# Fitting a nanobody to a mixed surface on an archaeal S30EA protein

A surface that mixes greasy and charged side chains asks two things of a binder: to shield the hydrocarbon from water, and to give a partner to any polar group it buries along the way. That was the problem here for a 118-residue nanobody (VHH) directed at an archaeal sigma 54 modulation protein/ribosomal protein S30EA. All structures and outcomes below were computed, with effects judged at the predicted interface, and none was measured.

Target sequence: MGKVNQKEFIKFVGIKEEDSFERSQAIAEGEKTFLKLKPIIKSETNLKVHVKAFEVEGRRKKYSVTSMLRSPDHFFEAKSEKWAFLEAVRDSLKTLELTVKRKMKR

Starting nanobody: QVQLVESGGGLVRPGGSLRLSCAASGSIVSDLSMGWYRQAPGKQRELVARILLNGDTIYADSVKGRFTISRDNAKNAVYLQMNSLKPEDTAVYYCNAFDYGPNYGEYWGQGTQVTVSS

Modelled complex:
Amino acid sequence: MGKVNQKEFIKFVGIKEEDSFERSQAIAEGEKTFLKLKPIIKSETNLKVHVKAFEVEGRRKKYSVTSMLRSPDHFFEAKSEKWAFLEAVRDSLKTLELTVKRKMKR
Amino acid sequence: QVQLVESGGGLVRPGGSLRLSCAASGSIVSDLSMGWYRQAPGKQRELVARILLNGDTIYADSVKGRFTISRDNAKNAVYLQMNSLKPEDTAVYYCNAFDYGPNYGEYWGQGTQVTVSS
């Protein structure tokens, strides 16, 4: 019988109201980024992707996405604002990746 | 809660094939991000293959072209087809799932031994 490990390693906040297809794409992008960056950090690492949607002039939604990578010795953060949910998520994650690689000189 | 049961491990000669299975209960596999990891004695656990919520797959460089991960919703299972096996593939293989829904969390199976030896 398998052992269940409840340890959190990737957390998405603020995506419940989005389309189920777009949610699955955002989660997949976060997982791809995490799997790419974890070997670089070489310690217990968590990724959090926090999405805020807010209305701007005339009820059009804009998305602010903050991606955060945290370990005992490191903290990295990147933000993006876009009119499209997936674009904001992808851009925030790409910026995070570039930040980590630059600081860790990989 | 999600429970994972691996099967299909065993002893095989170099160049042989094995198919690992991971049956899930407590959730539908299409709602899970699932994959296979392996750990050889004295080494860190490493990613082998993962099938993501959107159906995309990720493979370790060392297994690309030889291993294939797939999902079977009817059987509520994920498979790892391992072809052209090498001695360096010898390890305990673990099924992993991550549930981003109401049962949020990471889940592991107990592992199944794969030994590739002459």

Numbering runs sequentially along each chain and follows no antibody scheme. In the starting model, the binder's CDR2 loop lay along a target helix, from Ser24 to Lys32, while CDR3 reached the strand carrying target Ile10 and Lys11. Binder Ser33, Arg50 and Tyr100 all made polar contacts with target Glu31. Each step applied substitutions to the running best, initially this design, and was compared with it.

## Step 1: L53N/Y104E

L53N/Y104E was predicted to be severely damaging. Binder Leu53 had rested against target Ser24 and Ile27, while binder Tyr104 lay on target Glu8 and Lys11 and hydrogen-bonded to the strand backbone. The variant could not be placed reliably. Lost hydrophobic surface, or a new carboxylate near Glu8, may have been responsible.

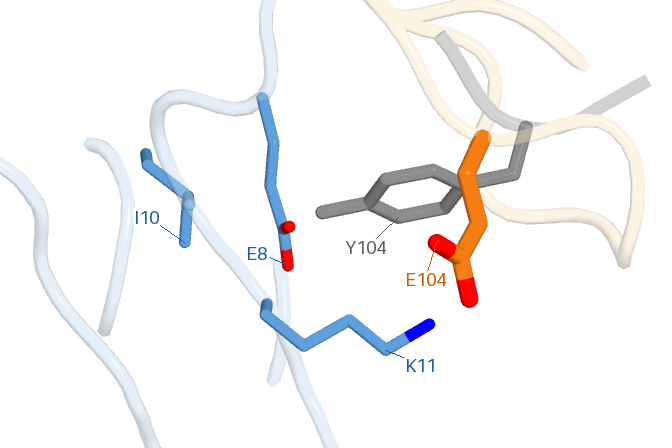
Y104E laid onto the earlier pose near target Glu8, Ile10 and Lys11, with the old side chain gray, the new one orange and target residues blue. Throughout, dashed lines are the polar contacts of just the one model drawn; the text follows the consensus of the predictions, so the two can differ.

## Step 2: I28T/F98W/Y104F

I28T/F98W/Y104F was predicted to be advantageous and became the running best. In CDR3, binder Phe98 had touched only target Phe9, whereas Trp98 reached Ile10, Glu31, Phe34 and Leu35. The larger ring plausibly filled a mostly hydrophobic patch between strand and helix.

Binder Phe104 packed against target Ile10 and Lys11 without tyrosine's hydrogen bonds, and position 28 in CDR1 made no lasting contact before or after. The set succeeded despite losing the salt bridge from binder Arg50 to target Glu31.

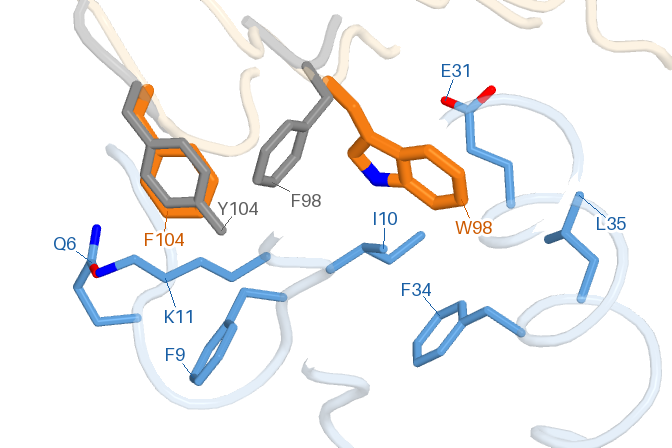
Y104F and F98W with target Phe9, Ile10, Lys11, Glu31, Phe34 and Leu35.

## Step 3: N54W/I58A

The prediction for N54W/I58A was heavily damaging, with no dependable pose. Binder Asn54 had fitted against target Ser24, Gln25 and Ala28, hydrogen-bonding to Gln25. Tryptophan may have been too bulky there. Binder Ile58 had only grazed target Lys32 and Leu35, though its shortening could also have mattered.

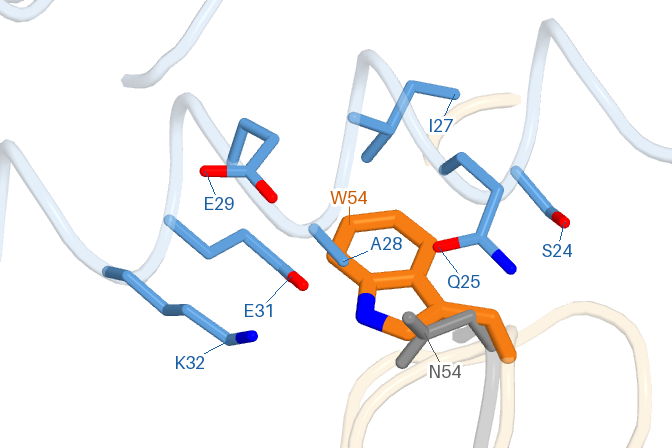
N54W laid onto the earlier pose beside target Ser24, Gln25 and Ala28.

## Step 4: S33H/G105K

S33H/G105K was also predicted to be severely damaging and left the binding mode uncertain. Binder Ser33, in CDR1, had hydrogen-bonded to target Glu31, and a histidine ring might not fit the same space. Binder Gly105 had scarcely met target Val4, but replacing glycine can restrict a loop's backbone.

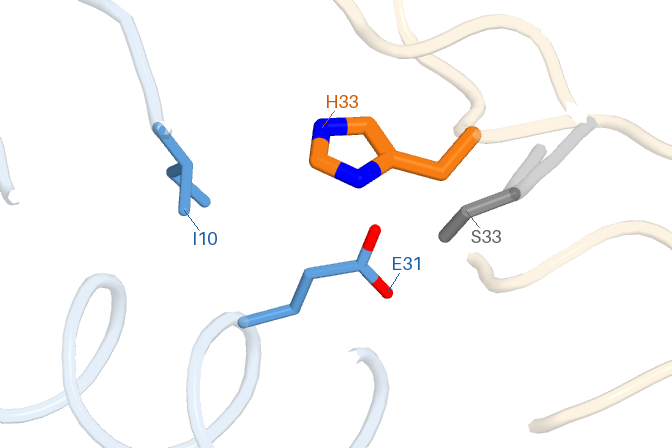
S33H with target Ile10 and Glu31.

## Step 5: L52R/D56F/G105N

Together, L52R/D56F/G105N were predicted to be very damaging, and no credible complex emerged. Binder Leu52 had covered target Ala28, Glu31 and Lys32, and binder Asp56 had formed a salt bridge with Lys32. The substitutions put a positive charge beside that lysine while removing its acidic partner, a plausible penalty. Binder Gly105 was again replaced.

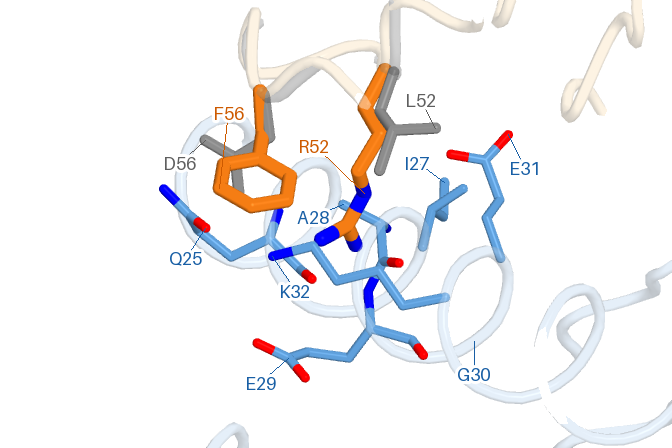
L52R and D56F laid onto the earlier pose near target Ala28, Glu31 and Lys32.

## Step 6: L52R/L53W/W98R/F104M

L52R/L53W/W98R/F104M came out as severely damaging in the prediction. Binder Leu52 and Leu53 had lined the target helix, Trp98 had covered the patch around target Phe34, and Phe104 had rested on the strand. No reliable pose remained. Burying arginine on hydrophobic surfaces is costly, but no single substitution could be blamed.

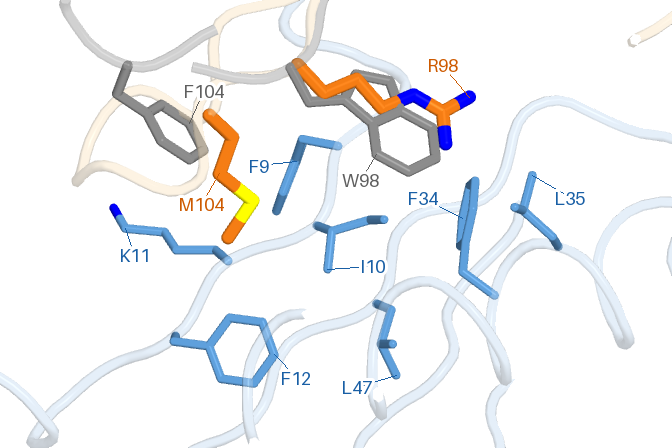
W98R and F104M laid onto the earlier pose with target Phe9, Ile10, Lys11, Phe34 and Leu35.

## Step 7: S33T/N54W/D56N

S33T/N54W/D56N was predicted to be strongly damaging and gave no trustworthy placement. Two substitutions looked conservative, yet threonine added a methyl group where binder Ser33 met target Glu31, and asparagine removed the charge that binder Asp56 offered target Lys32. N54W recurred from step 3, strengthening the suspicion that bulk fitted poorly there.

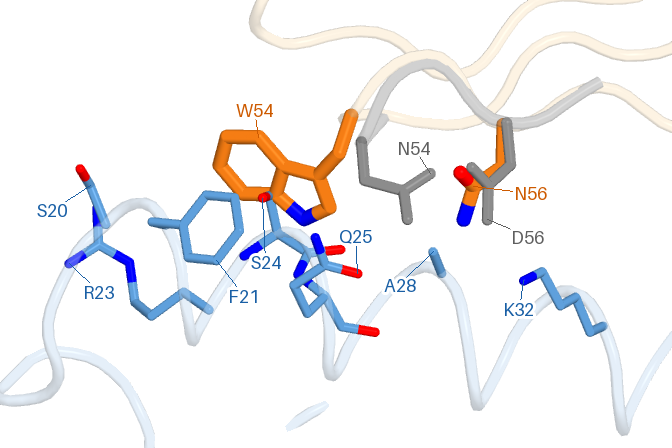
N54W and D56N laid onto the earlier pose near target Ser24, Gln25, Ala28 and Lys32.

## Step 8: S33N/G105K

For S33N/G105K, the predicted effect was severely damaging, again without a settled pose. Asparagine can donate a hydrogen bond, as binder Ser33 had to target Glu31, but it needs more room. Because step 4 also contained G105K, the lysine could equally have explained both results.

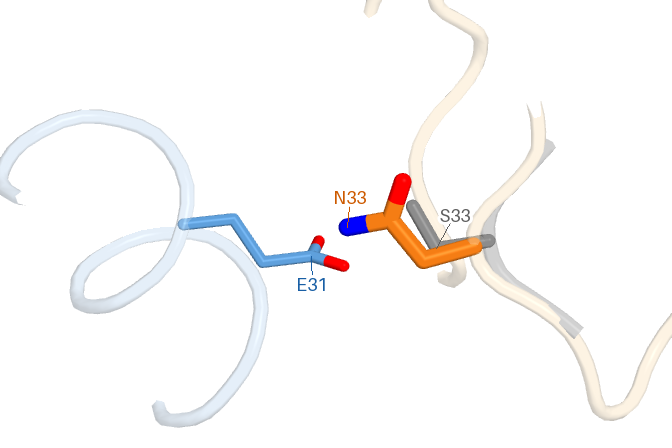
S33N laid onto the earlier pose beside target Glu31.

## Step 9: L52K/E106S

L52K/E106S was predicted to be highly damaging, and the binder's position became uncertain. Binder Glu106 had only brushed the target's N-terminal segment, so suspicion fell more on binder Leu52. Like arginine, lysine would bring a positive charge to a seat between target Ala28, Glu31 and Lys32, and Glu31 apparently offered too little compensation.

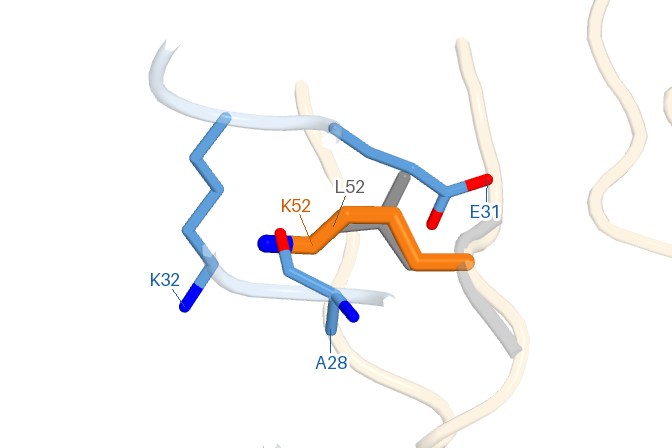
L52K laid onto the earlier pose with target Ala28, Glu31 and Lys32.

## Step 10: L53N/N54R/D56T/I58Y

The CDR2 set L53N/N54R/D56T/I58Y was predicted to be severely damaging. It replaced the binder residues that had packed against target Ile27, hydrogen-bonded to Gln25 and paired with Lys32, and it enlarged position 58 near target Leu35. With no convincing pose to inspect, these effects could not be separated.

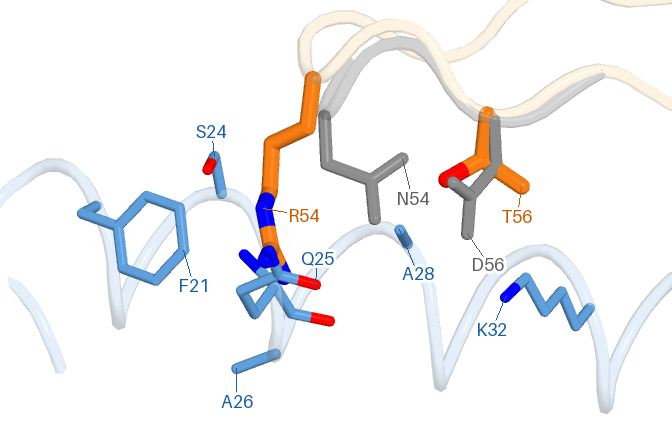
N54R and D56T laid onto the earlier pose near target Ser24, Gln25, Ala28 and Lys32.

## Step 11: V29L/L53I

V29L/L53I was predicted to be advantageous, replacing the running best. Binder Ile53 kept leucine's contacts with target Ser24 and Ile27, added Ala28 and Glu31, and hydrogen-bonded to Glu31 through its own backbone. Isoleucine branches closer to the main chain than leucine, which may have seated the loop more snugly.

Binder position 29 stayed off the target, although an indirect effect was possible. Elsewhere, binder Glu106 gained a backbone hydrogen bond with target Val4 but approached the like-charged Glu8.

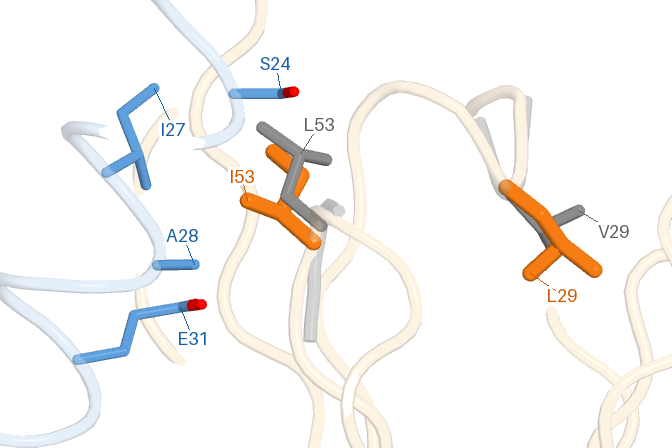
L53I and V29L with target Ser24, Ile27, Ala28 and Glu31.

## Step 12: L52M/W98L/F104Y/E106I

L52M/W98L/F104Y/E106I was predicted to be very damaging. Binder Met52 preserved leucine's contacts, Tyr104 exchanged packing for a hydrogen bond to the target Ile10 backbone, and Ile106 retained Phe9 while losing the bond to Val4.

The conspicuous loss was at binder position 98, where tryptophan had spanned target Phe9, Ile10, Glu31, Phe34 and Leu35, but leucine hardly reached Glu31. Binder Ile53 also lost Ala28 and Glu31, suggesting that the disturbance spread to CDR2.

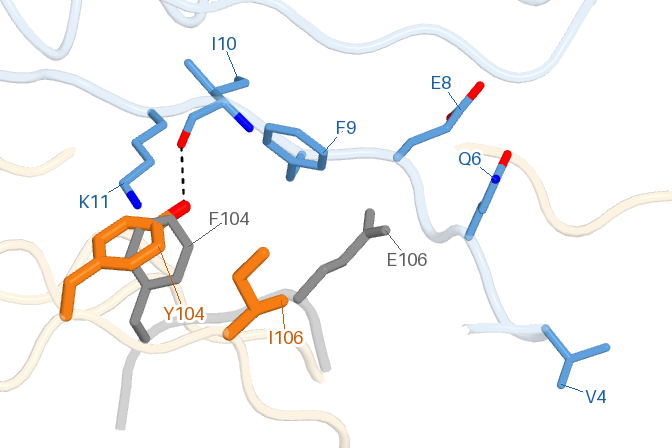
E106I and F104Y with target Val4, Glu8, Phe9, Ile10 and Lys11.

## Step 13: I58V/N103G/F104Y/Y107D

With I58V/N103G/F104Y/Y107D the prediction was advantageous, and the set became the running best. Binder Tyr104 kept phenylalanine's packing on target Phe9 and Lys11, traded Gln6 for Ile10, and hydrogen-bonded to the Ile10 backbone. Binder Val58 settled against target Leu35, which isoleucine had only skimmed.

Binder Gly103, like the asparagine before it, made no steady contact, and Asp107 gave up tyrosine's contact with target Lys3. Binder Tyr100 lost target Phe12, while Glu106 lost both its bond to Val4 and its unfavorable closeness to Glu8. F104Y had also appeared in step 12, so its value may have depended on its neighbors.

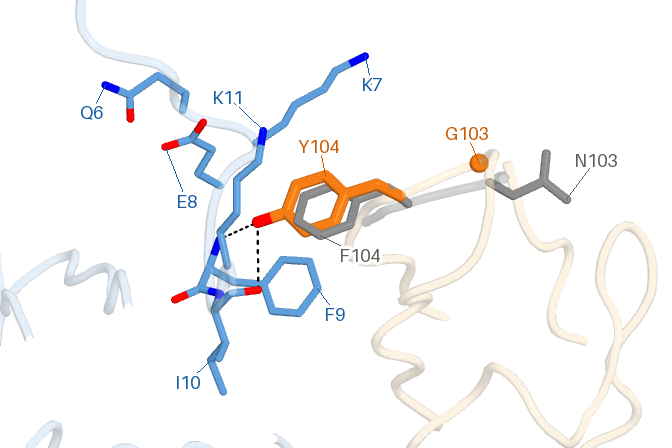
F104Y and N103G with target Gln6, Phe9, Ile10 and Lys11.

## Step 14: W98F/Y104G/E106R

W98F/Y104G/E106R was predicted to be damaging, and the pose shifted. Binder Phe98 held target Ile10, Glu31 and Phe34 but missed Phe9 and Leu35. Gly104 lost tyrosine's hydrogen bond and nearly all its packing, and binder Ile53 withdrew from target Ala28 and Glu31.

Binder Arg106 left target Phe9 for a salt bridge and backbone hydrogen bond with Glu8, and binder Arg50 regained its salt bridge to Glu31. These gains apparently could not repay the lost packing.

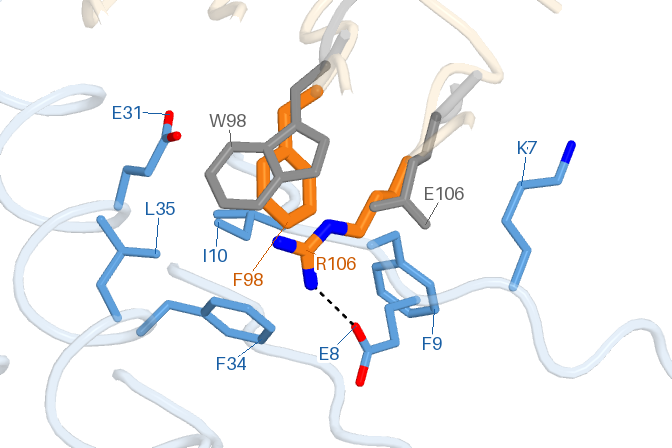
W98F and E106R with target Glu8, Phe9, Ile10, Glu31, Phe34 and Leu35.

## Step 15: R50G/I53L/Y104A/G105R

R50G/I53L/Y104A/G105R was predicted to be severely damaging, leaving no reliable pose. Binder Arg50 and Gly105 had made only glancing contacts, with target Leu35 and Phe9 respectively, but may have helped shape their loops. The set also reversed L53I on the helix side and removed the binder ring that had covered the target strand.

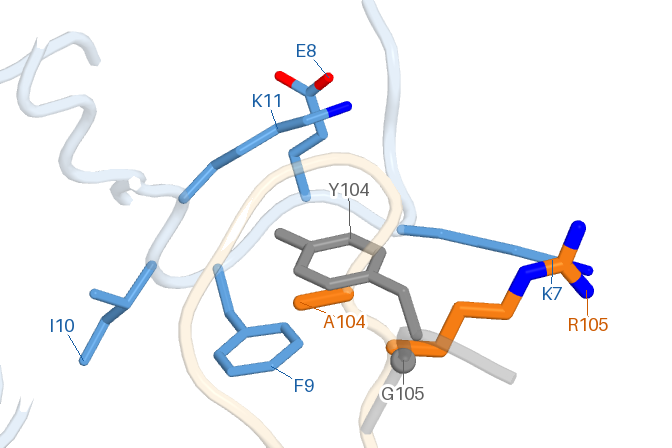
Y104A and G105R laid onto the earlier pose near target Phe9, Ile10 and Lys11.

## Step 16: L52R/I53W/Y100V/Y104W

The predicted outcome of L52R/I53W/Y100V/Y104W was gravely damaging, with the complex unresolved. Binder Tyr100 had linked target Phe9 and Ile10 to Ile27 and hydrogen-bonded to Glu31. Valine has neither that reach nor a hydroxyl. Arginine at binder position 52, or tryptophan crowding the helix at 53 or the strand at 104, could also have contributed.

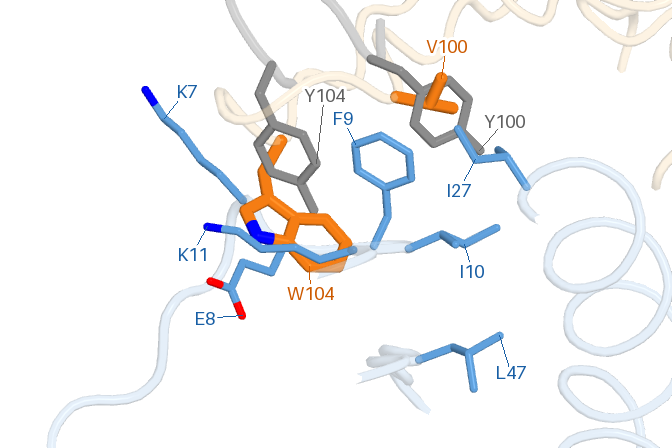
Y104W and Y100V laid onto the earlier pose with target Phe9, Ile10, Lys11 and Ile27.

## Step 17: T28S/I53L/W98L

T28S/I53L/W98L was predicted to be strongly damaging. Binder position 28 remained off the target, Leu53 retreated to target Ser24 and Ile27, and Leu98 again only grazed Glu31. Binder Asn54, Tyr100 and Tyr104 lost packing on target Ser24, Phe9 and Ile10 respectively, although Arg50 recovered its salt bridge. The echo of step 12 suggested that leucine was too small for position 98.

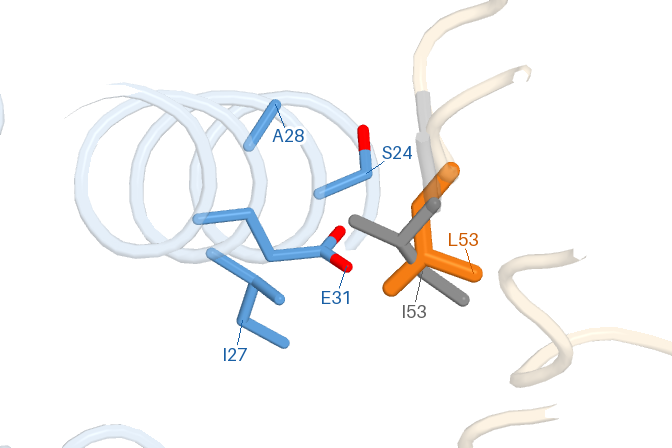
I53L with target Ser24, Ile27, Ala28 and Glu31.

## The resulting design

The best design overall came from step 13 and carried I28T/V29L/L53I/I58V/F98W/N103G/Y104Y's restored tyrosine at 104, along with Y107D. It was predicted to be far better than the start, with a confidently modelled interface.

Final nanobody: QVQLVESGGGLVRPGGSLRLSCAASGSTLSDLSMGWYRQAPGKQRELVARILINGDTVYADSVKGRFTISRDNAKNAVYLQMNSLKPEDTAVYYCNAWDYGPGYGEDWGQGTQVTVSS

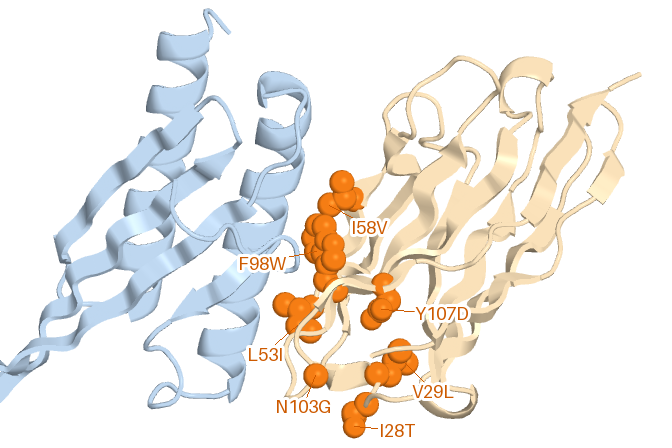
The whole final complex, with the target pale blue, the binder pale orange and side chains that differ from the start as orange spheres.

## What this target wants from a binder

The predictions favored aromatic CDR3 side chains spanning the target's strand and helix: tryptophan at binder position 98 for the patch around target Phe34, tyrosine at 100 for Ile27 and Glu31, and tyrosine or phenylalanine at 104 along Phe9 to Lys11. On the helix they favored compact hydrophobic residues, namely binder Leu52 and Ile53, with Val58 and framework Leu47 against target Leu35. Small polar partners completed the fit: binder Ser33 for target Glu31, Asn54 for Gln25 and Asp56 for Lys32.

They disfavored shrinking the aromatics, placing positive charge at binder position 52, enlarging 33, 53 or 54, replacing Gly105, and trading packing for salt bridges. Since substitutions always came in groups, each preference remains an inference.